# Mutating an antibody Fv against Klebsiella NADH-quinone reductase subunit F

The target is the FAD-binding FR-type domain of Na(+)-translocating NADH-quinone reductase subunit F from Klebsiella pneumoniae subsp. pneumoniae.

Target sequence: VKKWECEVISNDNKATFIKELKLRIPEGEVVPFRAGGYIQIECPPHKVAYADFDVPDEYRSDWDKFNLFRYVSEVKEPTLRAYSMANYPEEKGIIMLNVRIATPPPKVPDAPPGIMSSYIWSLKPGDKVTISGPFGEFFAK

Starting Fv, numbered sequentially along each chain: VH: QVQLQQWGAGLLKPSETLSLTCAVYGGSFSNYYVSWIRQPPGKGLEWIGEISQSGYTNYNPSLKSRVTMSVDTSKNQFSLKVSSVTAADTAVYFCARQPFGSQSMDVWGKGTTVTVSS VL: QSVLTQPPSASGTPGQRVSISCSGSSSNIGRRSVWWYQQLPGTAPKLLIFLNNDRPSGVPDRFSGSKSGTSASLAISGLRSEDEADYYCAALVGGGRLRVFGTGTKVTVL

Co-folded model of the target and the binder:
């Protein structure tokens, strides 16, 4: 298992609650990739407010409707979570992930929001993100 | 302990280019933005822009046409240039660190006074 | 360019509570968190409050923040002579690529 420090190229909404995170792999590095494989993202300790996410105006009415901007996500320890890669293997030097914001269920509004999706939604172009892998049935057990 | 040290030209004539440098020392954070903020004499703070260690920039739209920021990653040095200065650019210029995932400017340099003569 | 408006001054005697308002709009405070910075005379600003009401380590609990609608407030309870400084609110604007500071409030301890 190898780690890479990738640069965020873009982190744009594909839908109201989904961001497409596009990462650039370091120059001269190769992340072995097959369709359907996954990687792990590492987040450091952090505290992010949903009010400060980059949510395009066209989607904000739905976020207001569900009162999503009230959430704050705080993580005090480094954390790893797996994400499936969304791009084809032929797209060299780039990893793409589709990341849905993981908010508490309506019937449990006091539950904390998902920590890794909150971290990812706070990322901006130029940020660095540590990944590890690749994983999946064809890479390792 | 993170520390920011700043230096650069303090006295300029109109139309010259302001050039300042901020070096970041210490600390456990490997990734952050450096923001530049200025404060004219007796006035408030104005955010100029930010630059990441990878060279990604965001500039205040009111200054964007005259501002260039750069980074020398081998030295952890961040530079600010403001072209075509006038007396309105006279201010104390600060650099400040902003950790990734945070909107907090948690460590500030001591400031560099820049005076543009008339 | 968005403006966060603060009263130019505020004053109190030692032990009193002083509040500083920060008035914005729906494009900044109305949708964004608020930061506060303290600037002692002749020094650089220092982070005082983040995410509306959180304090960094080393900032005493007599400093507190709040936000309602398009306005925010910094409160200093138990005012001390060392609190004499300029105070600035700050927030992101719109999509989050622009940062703006408030006009600043000079607090005087009488």
């Amino acid at each position: 298992v190898k780690k890479w420090e990738c640069e965020v190229i873009s982190n744009d909404n594909k839908a109201t609650f989904i961001k497409e995170l596009k990462l650039r792999i370091p120059e001269g590095e190769v992340v072995p990739f097959r369709a359907g494989g996954y990687i792990q993202i590492e987040c450091p300790p952090h505290k992010v407010a949903y009010a400060d996410f980059d949510v395009p105006d066209e989607y904000r009415s739905d976020w207001d409707k569900f009162n999503l901007f009230r959430y704050v996500s705080e993580v005090k320890e480094p954390t790893l979570r797996a994400y499936s890669m969304a791009n084809y293997p032929e797209e060299k030097g780039i990893i793409m992930l589709n990341v849905r914001i993981a908010t508490p269920p309506p019937k449990v509004p006091d539950a904390p929001p998902g920590i890794m999706s909150s971290y990812i939604w706070s990322l901006k172009p130029g940020d660095k993100v540590t990944i590890s892998g690749p994983f999946g049935e064809f890479f390792a057990k | 302990q993170v520390q920011l040290q700043q230096w650069g030209a303090g006295l300029l004539k109109p139309s010259e280019t302001l050039s300042l440098t901020c070096a970041v020392y210490g600390g456990s954070f490997s990734n952050y933005y450096v923001s530049w903020i200025r404060q004219p004499p007796g006035k408030g703070l104005e955010w100029i822009g930010e630059i990441s260690q990878s060279g990604y920039t965001n500039y205040n739209p009111s200054l964007k046409s005259r501002v260039t920021m750069s980074v020398d990653t081998s030295k952890n040095q961040f530079s600010l240039k403001v072209s075509s200065v006038t007396a309105a650019d006279t201010a104390v210029y600060f650099c400040a660190r902003q950790p990734f995932g945070s909107q907090s400017m948690d460590v500030w340099g001591k400031g560099t006074t820049v005076t543009v003569s008339s | 360019q968005s403006v966060l408006t603060q009263p130019p001054s505020a004053s109190g005697t030692p032990g009193q509570r002083v509040s500083i308002s920060c008035s914005g709009s729906s494009s900044n405070i109305g949708r964004r968190s608020v930061w506060w910075y303290q600037q002692l005379p002749g020094t650089a600003p220092k982070l005082l409050i983040f995410l509306n009401n959180d304090r960094p380590s080393g900032v005493p609990d007599r400093f507190s923040g709040s936000k309602s609608g398009t306005s925010a407030s910094l409160a200093i309870s138990g005012l001390r002579s060392e609190d004499e400084a300029d105070y600035y609110c700050a927030a992101l604007v719109g999509g989050g690529r622009l940062r703006v500071f408030g006009t600043g409030t000079k607090v005087t301890v009488l």

All structures and binding effects here are computed predictions, not measurements.

## Trial 1: Light S33T

What does an extra methyl group do at light S33, which hydrogen bonds to target D52 through both backbone and side chain?

Light S33T is a better predicted binder and is carried forward. Threonine keeps both bonds and also rests against target D52, while light W35 loses touch with that residue. The methyl probably tightens the fit without sacrificing the hydroxyl.

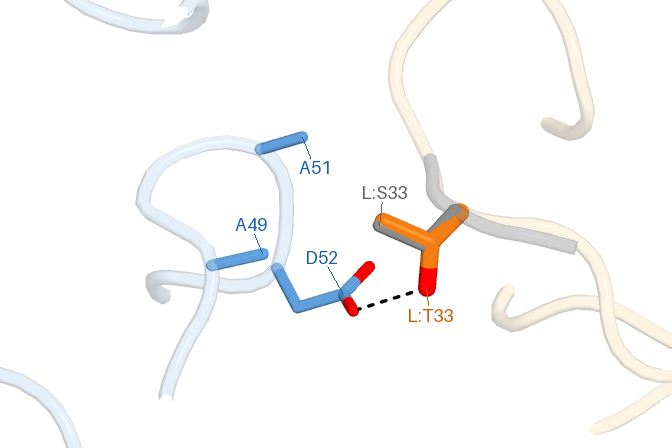
Light S33T beside target A49, A51 and D52, with the old side chain gray, the new one orange and target residues blue. Dashes in these pictures mark polar contacts in a single prediction; only those that persist from model to model count as bonds in the text.

## Trial 2: Light R32G

Light R32 hydrogen bonds to the backbone of target A51, D52 and F53, lies against D52 and sits near the like-charged target R60. What if its side chain is removed?

Light R32G ranks worse than the best design so far and is dropped. Glycine only grazes target A51 and D52, and light L92 also loses contact with D52. The lost bonds and packing likely outweigh any relief from charge repulsion.

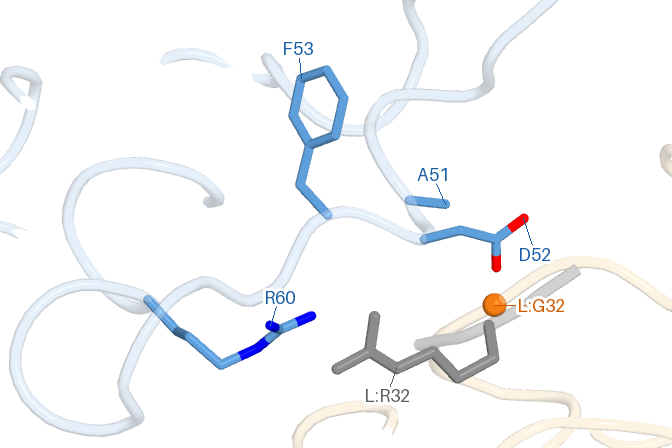
Light R32G with target A51, D52, F53 and R60.

## Trial 3: Heavy S52Y + light R32K

What happens when heavy S52, touching target G126, grows to tyrosine while light R32, bonded to the target backbone around D52, becomes lysine?

The predicted loss is large, and neither mutation stays. Tyrosine contacts target G126 through K128 and bonds to the K128 backbone, but heavy S54 loses target E7 and heavy Y33 loses target K124. Lysine retains only the bond to target F53. Either tyrosine's bulk or lysine's less extensive hydrogen bonding could be responsible.

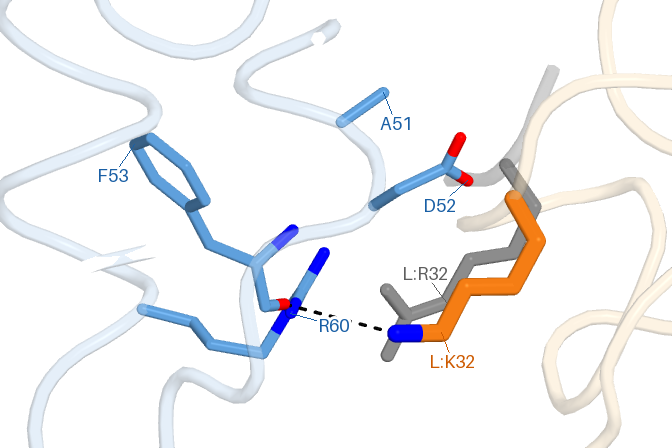
Light R32K with target A51, D52, F53 and R60.

## Trial 4: Light R31D

Light R31 forms a salt bridge with target D57 and leans on target R60 despite their shared charge. How does reversing its charge play out?

Light R31D scores far below the best design so far and is discarded. It yields no reliable binding pose, so its contacts are unknown. Plausibly, aspartate turns the attraction to target D57 into repulsion, and nearby R60 does not compensate.

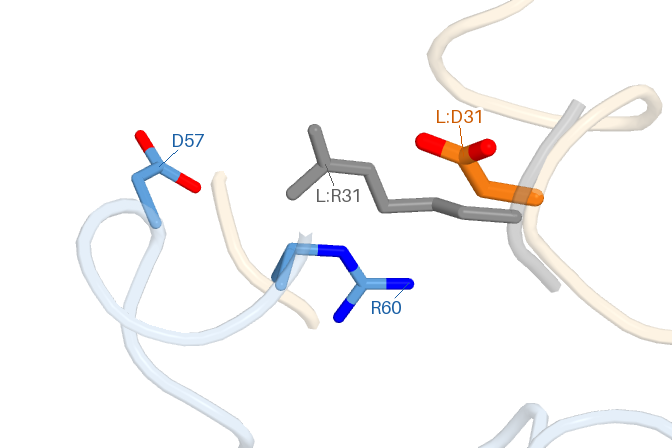
Light R31D with target D57 and R60.

## Trial 5: Light L51I + light G95K

Light L51 touches target K47, while light G95 only brushes target D54. What comes of changing them to isoleucine and lysine?

The ranking is about the same, and the pair is not kept. Isoleucine adds contacts with target A49 and V72, while lysine hardly reaches target D54 and P56. Elsewhere, heavy F29 and S52 gain contacts, but heavy S54 loses target E7 and light R32 loses its bond to target A51. These changes may cancel out.

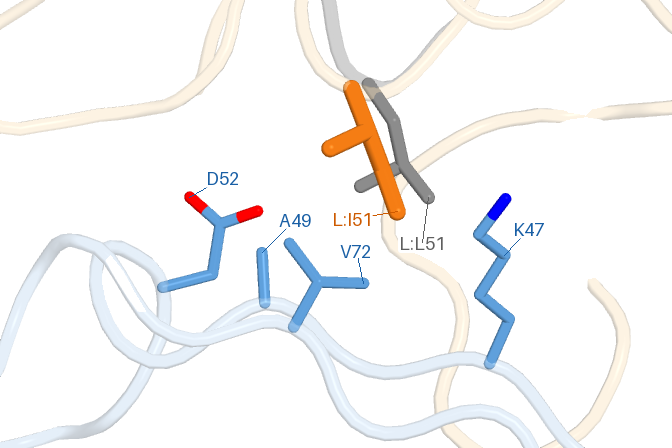
Light L51I with target K47, A49, D52 and V72.

## Trial 6: Light R32L

How does a nonpolar leucine fare in place of light R32, which bonds to the backbone of target A51, D52 and F53?

It makes a far poorer predicted binder, so arginine stays. No dependable pose emerges to explain the size of the loss. Leucine's side chain cannot hydrogen bond, which probably suits this polar patch badly.

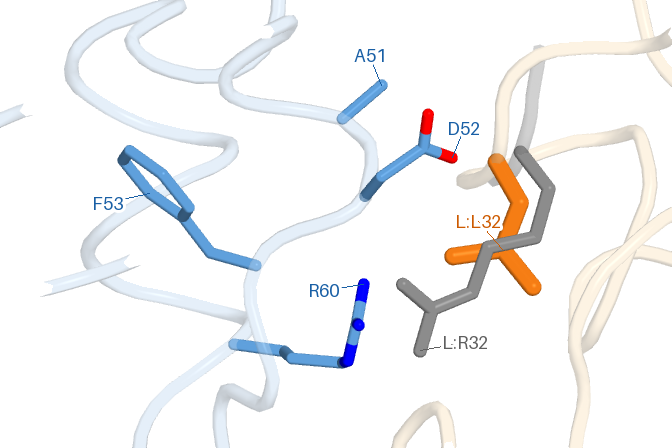
Light R32L with target A51, D52, F53 and R60.

## Trial 7: Heavy Y56I

Heavy Y56 rests on target P125. What is the effect of trading its ring for isoleucine?

Heavy Y56I scores about level with the best design so far and is set aside. Isoleucine touches target G126 instead, heavy Y33 gains packing with target D127, and heavy S54 loses packing with target E7. One modest contact seems to replace another.

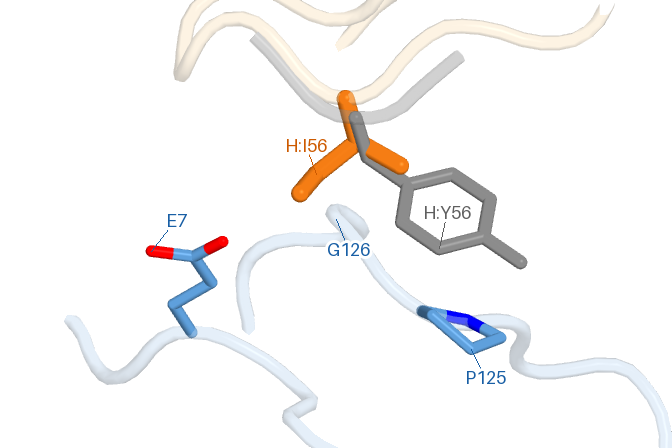
Heavy Y56I with target E7, P125 and G126.

## Trial 8: Heavy Y33H + heavy Q53D

Heavy Y33 touches target K124 and bonds to the backbone of target P125, while heavy Q53 has no steady partner. What do histidine and aspartate do here?

Together they bring a predicted gain, and both are kept. Histidine exchanges tyrosine's contacts for a hydrogen bond to target D127, and aspartate forms a salt bridge with target K128. Complementing these adjacent charges probably helps, though neither mutation can be credited alone.

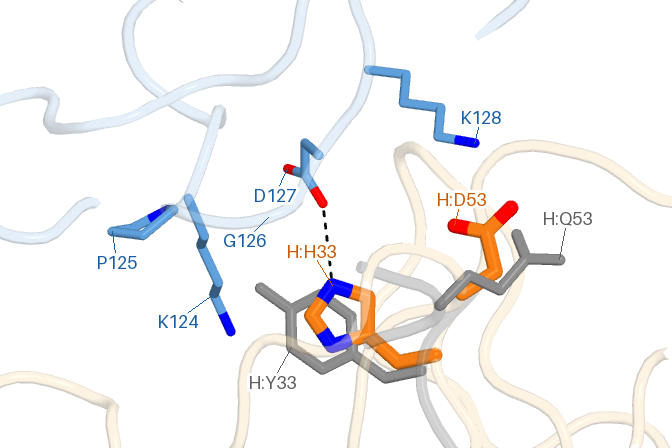
Heavy Y33H + heavy Q53D with target K124 through K128.

## Trial 9: Light T33S

Light T33 bonds twice to target D52 and lies against it. What follows a return to serine?

The reversal ranks worse, and threonine remains. Both hydrogen bonds survive, but this position and light L92 stop packing against target D52, while light W35 resumes. This suggests that threonine's advantage lies in fit.

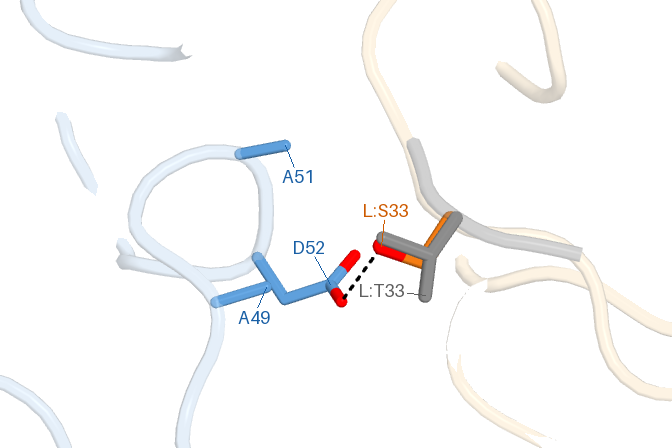
Light T33S with target A49, A51 and D52.

## Trial 10: Light L51I

How does isoleucine perform on its own at light L51, whose one partner is target K47?

It gives a slight predicted gain and is adopted. Isoleucine keeps target K47 and adds A49 and V72, so its earlier branching may fit this strand surface better. Heavy Q103 also picks up target D52, while heavy F100 leaves target P44.

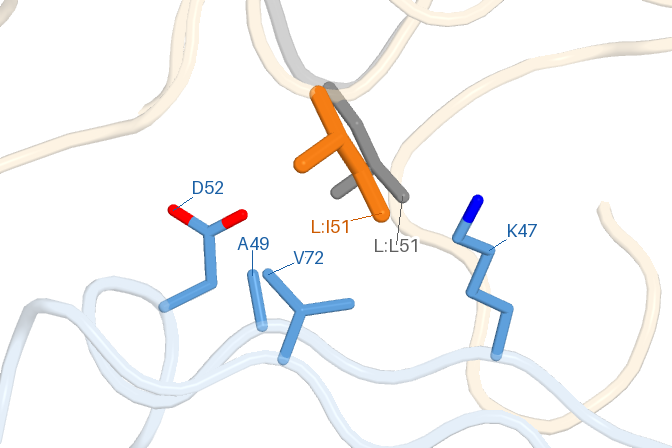
Light L51I with target K47, A49, D52 and V72.

## Trial 11: Light T33S

With light I51 in place, what happens when serine replaces light T33, still bonded to and packed against target D52?

The result is a poorer predicted binder, so threonine is retained. Serine again keeps the bonds but loses the packing, and heavy Q103 loses target D52 too. New contacts from heavy N31, S52 and S54 apparently do not make up the difference.

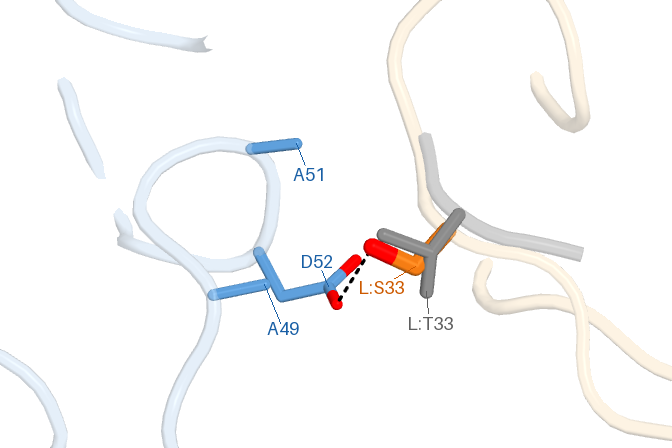
Light T33S with target A49, A51 and D52.

## Trial 12: Heavy Q103R + light R32H

Heavy Q103 and light R32 both touch target D52, and the latter also bonds to the surrounding backbone, near target R60. What if they become arginine and histidine, respectively?

The pair scores above the best design so far and is carried forward. Heavy R103 forms a salt bridge with target D127, bonds to the backbone of target S122 and lies against the like-charged target K124. Light H32 hydrogen bonds to target D52, without arginine's charge near R60. Heavy S102 and light G96 gain backbone bonds to target K47 and K124, respectively. The wider polar network and reduced repulsion near target R60 may both contribute, but neither mutation is tested alone.

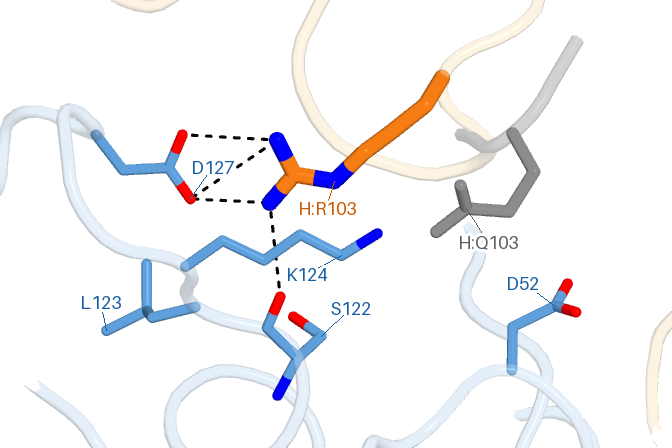
Heavy Q103R with target D52, S122, L123, K124 and D127.

## Trial 13: Heavy F100Y

Heavy F100 now nestles against target H46, Y119, S122 and L123. What does adding a hydroxyl do?

Predicted binding is essentially unchanged, and phenylalanine stays. Tyrosine shifts to target D127 and K128, bonding to the K128 backbone, while heavy N31 loses its packing there. The ring appears to exchange one comparable site for another.

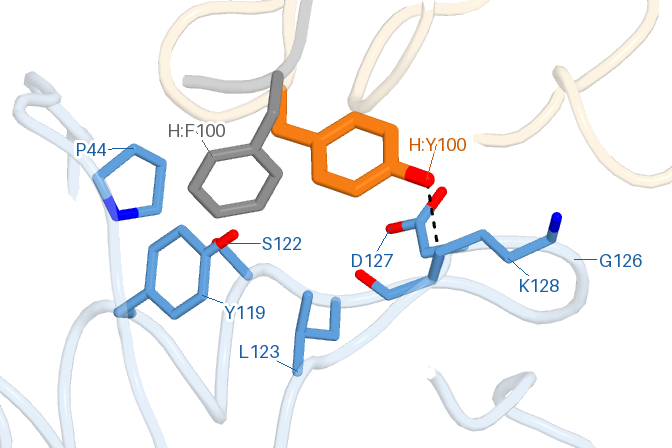
Heavy F100Y with target Y119, S122, L123, D127 and K128.

## Trial 14: Heavy D53N

Heavy D53 by now only skims target K128. How does neutral asparagine compare?

It ranks about the same, so aspartate remains. Asparagine is just as loosely engaged with target K128, suggesting that the charge matters little in this arrangement.

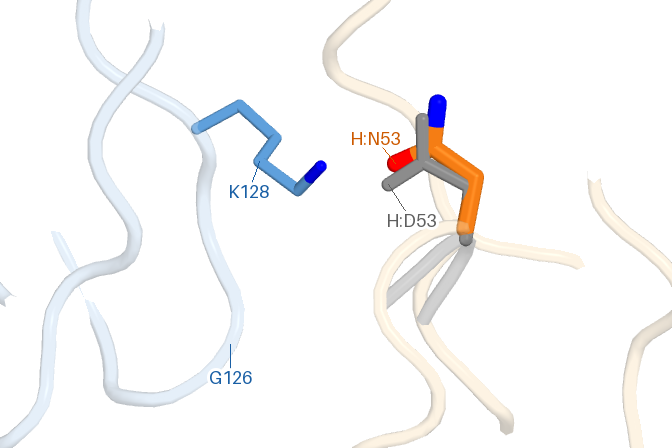
Heavy D53N with target G126 and K128.

## Which design comes out on top?

The design from trial 12 is a far better predicted binder than the start, with a confidently modelled interface. It carries heavy Y33H + Q53D + Q103R and light R32H + S33T + L51I.

Final Fv: VH: QVQLQQWGAGLLKPSETLSLTCAVYGGSFSNYHVSWIRQPPGKGLEWIGEISDSGYTNYNPSLKSRVTMSVDTSKNQFSLKVSSVTAADTAVYFCARQPFGSRSMDVWGKGTTVTVSS VL: QSVLTQPPSASGTPGQRVSISCSGSSSNIGRHTVWWYQQLPGTAPKLLIFINNDRPSGVPDRFSGSKSGTSASLAISGLRSEDEADYYCAALVGGGRLRVFGTGTKVTVL

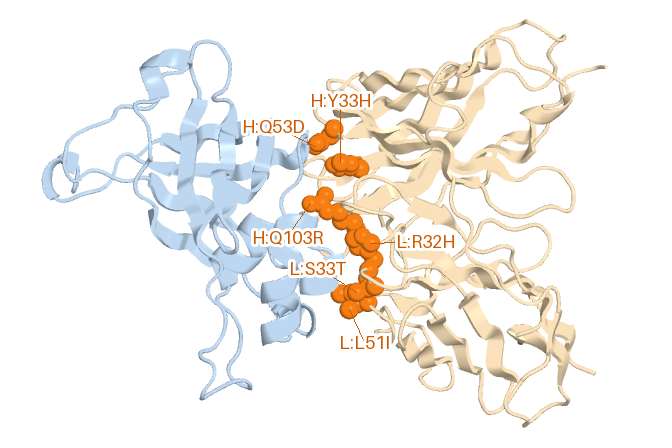
The final complex, with the target pale blue, the binder pale orange and side chains that differ from the start as orange spheres.

## What does this target want from a binder?

Around target D52 and D57, the predictions favor close-fitting polar partners: arginine at light 31, histidine or arginine at light 32, and threonine over serine at light 33. Nearby, light D54 pairs with target K47, and isoleucine is slightly preferred at light 51.

Along target S122 to K128, the favored design meets D127 with heavy H33 and R103, each introduced alongside another mutation. Heavy S52 and S54 supply small hydrogen bonding side chains, and heavy F100 supplies aromatic packing. Heavy 53, 56 and 100 tolerate the alternatives tried.

The predictions argue against aspartate at light 31, glycine or leucine at light 32, and the combination heavy S52Y + light R32K.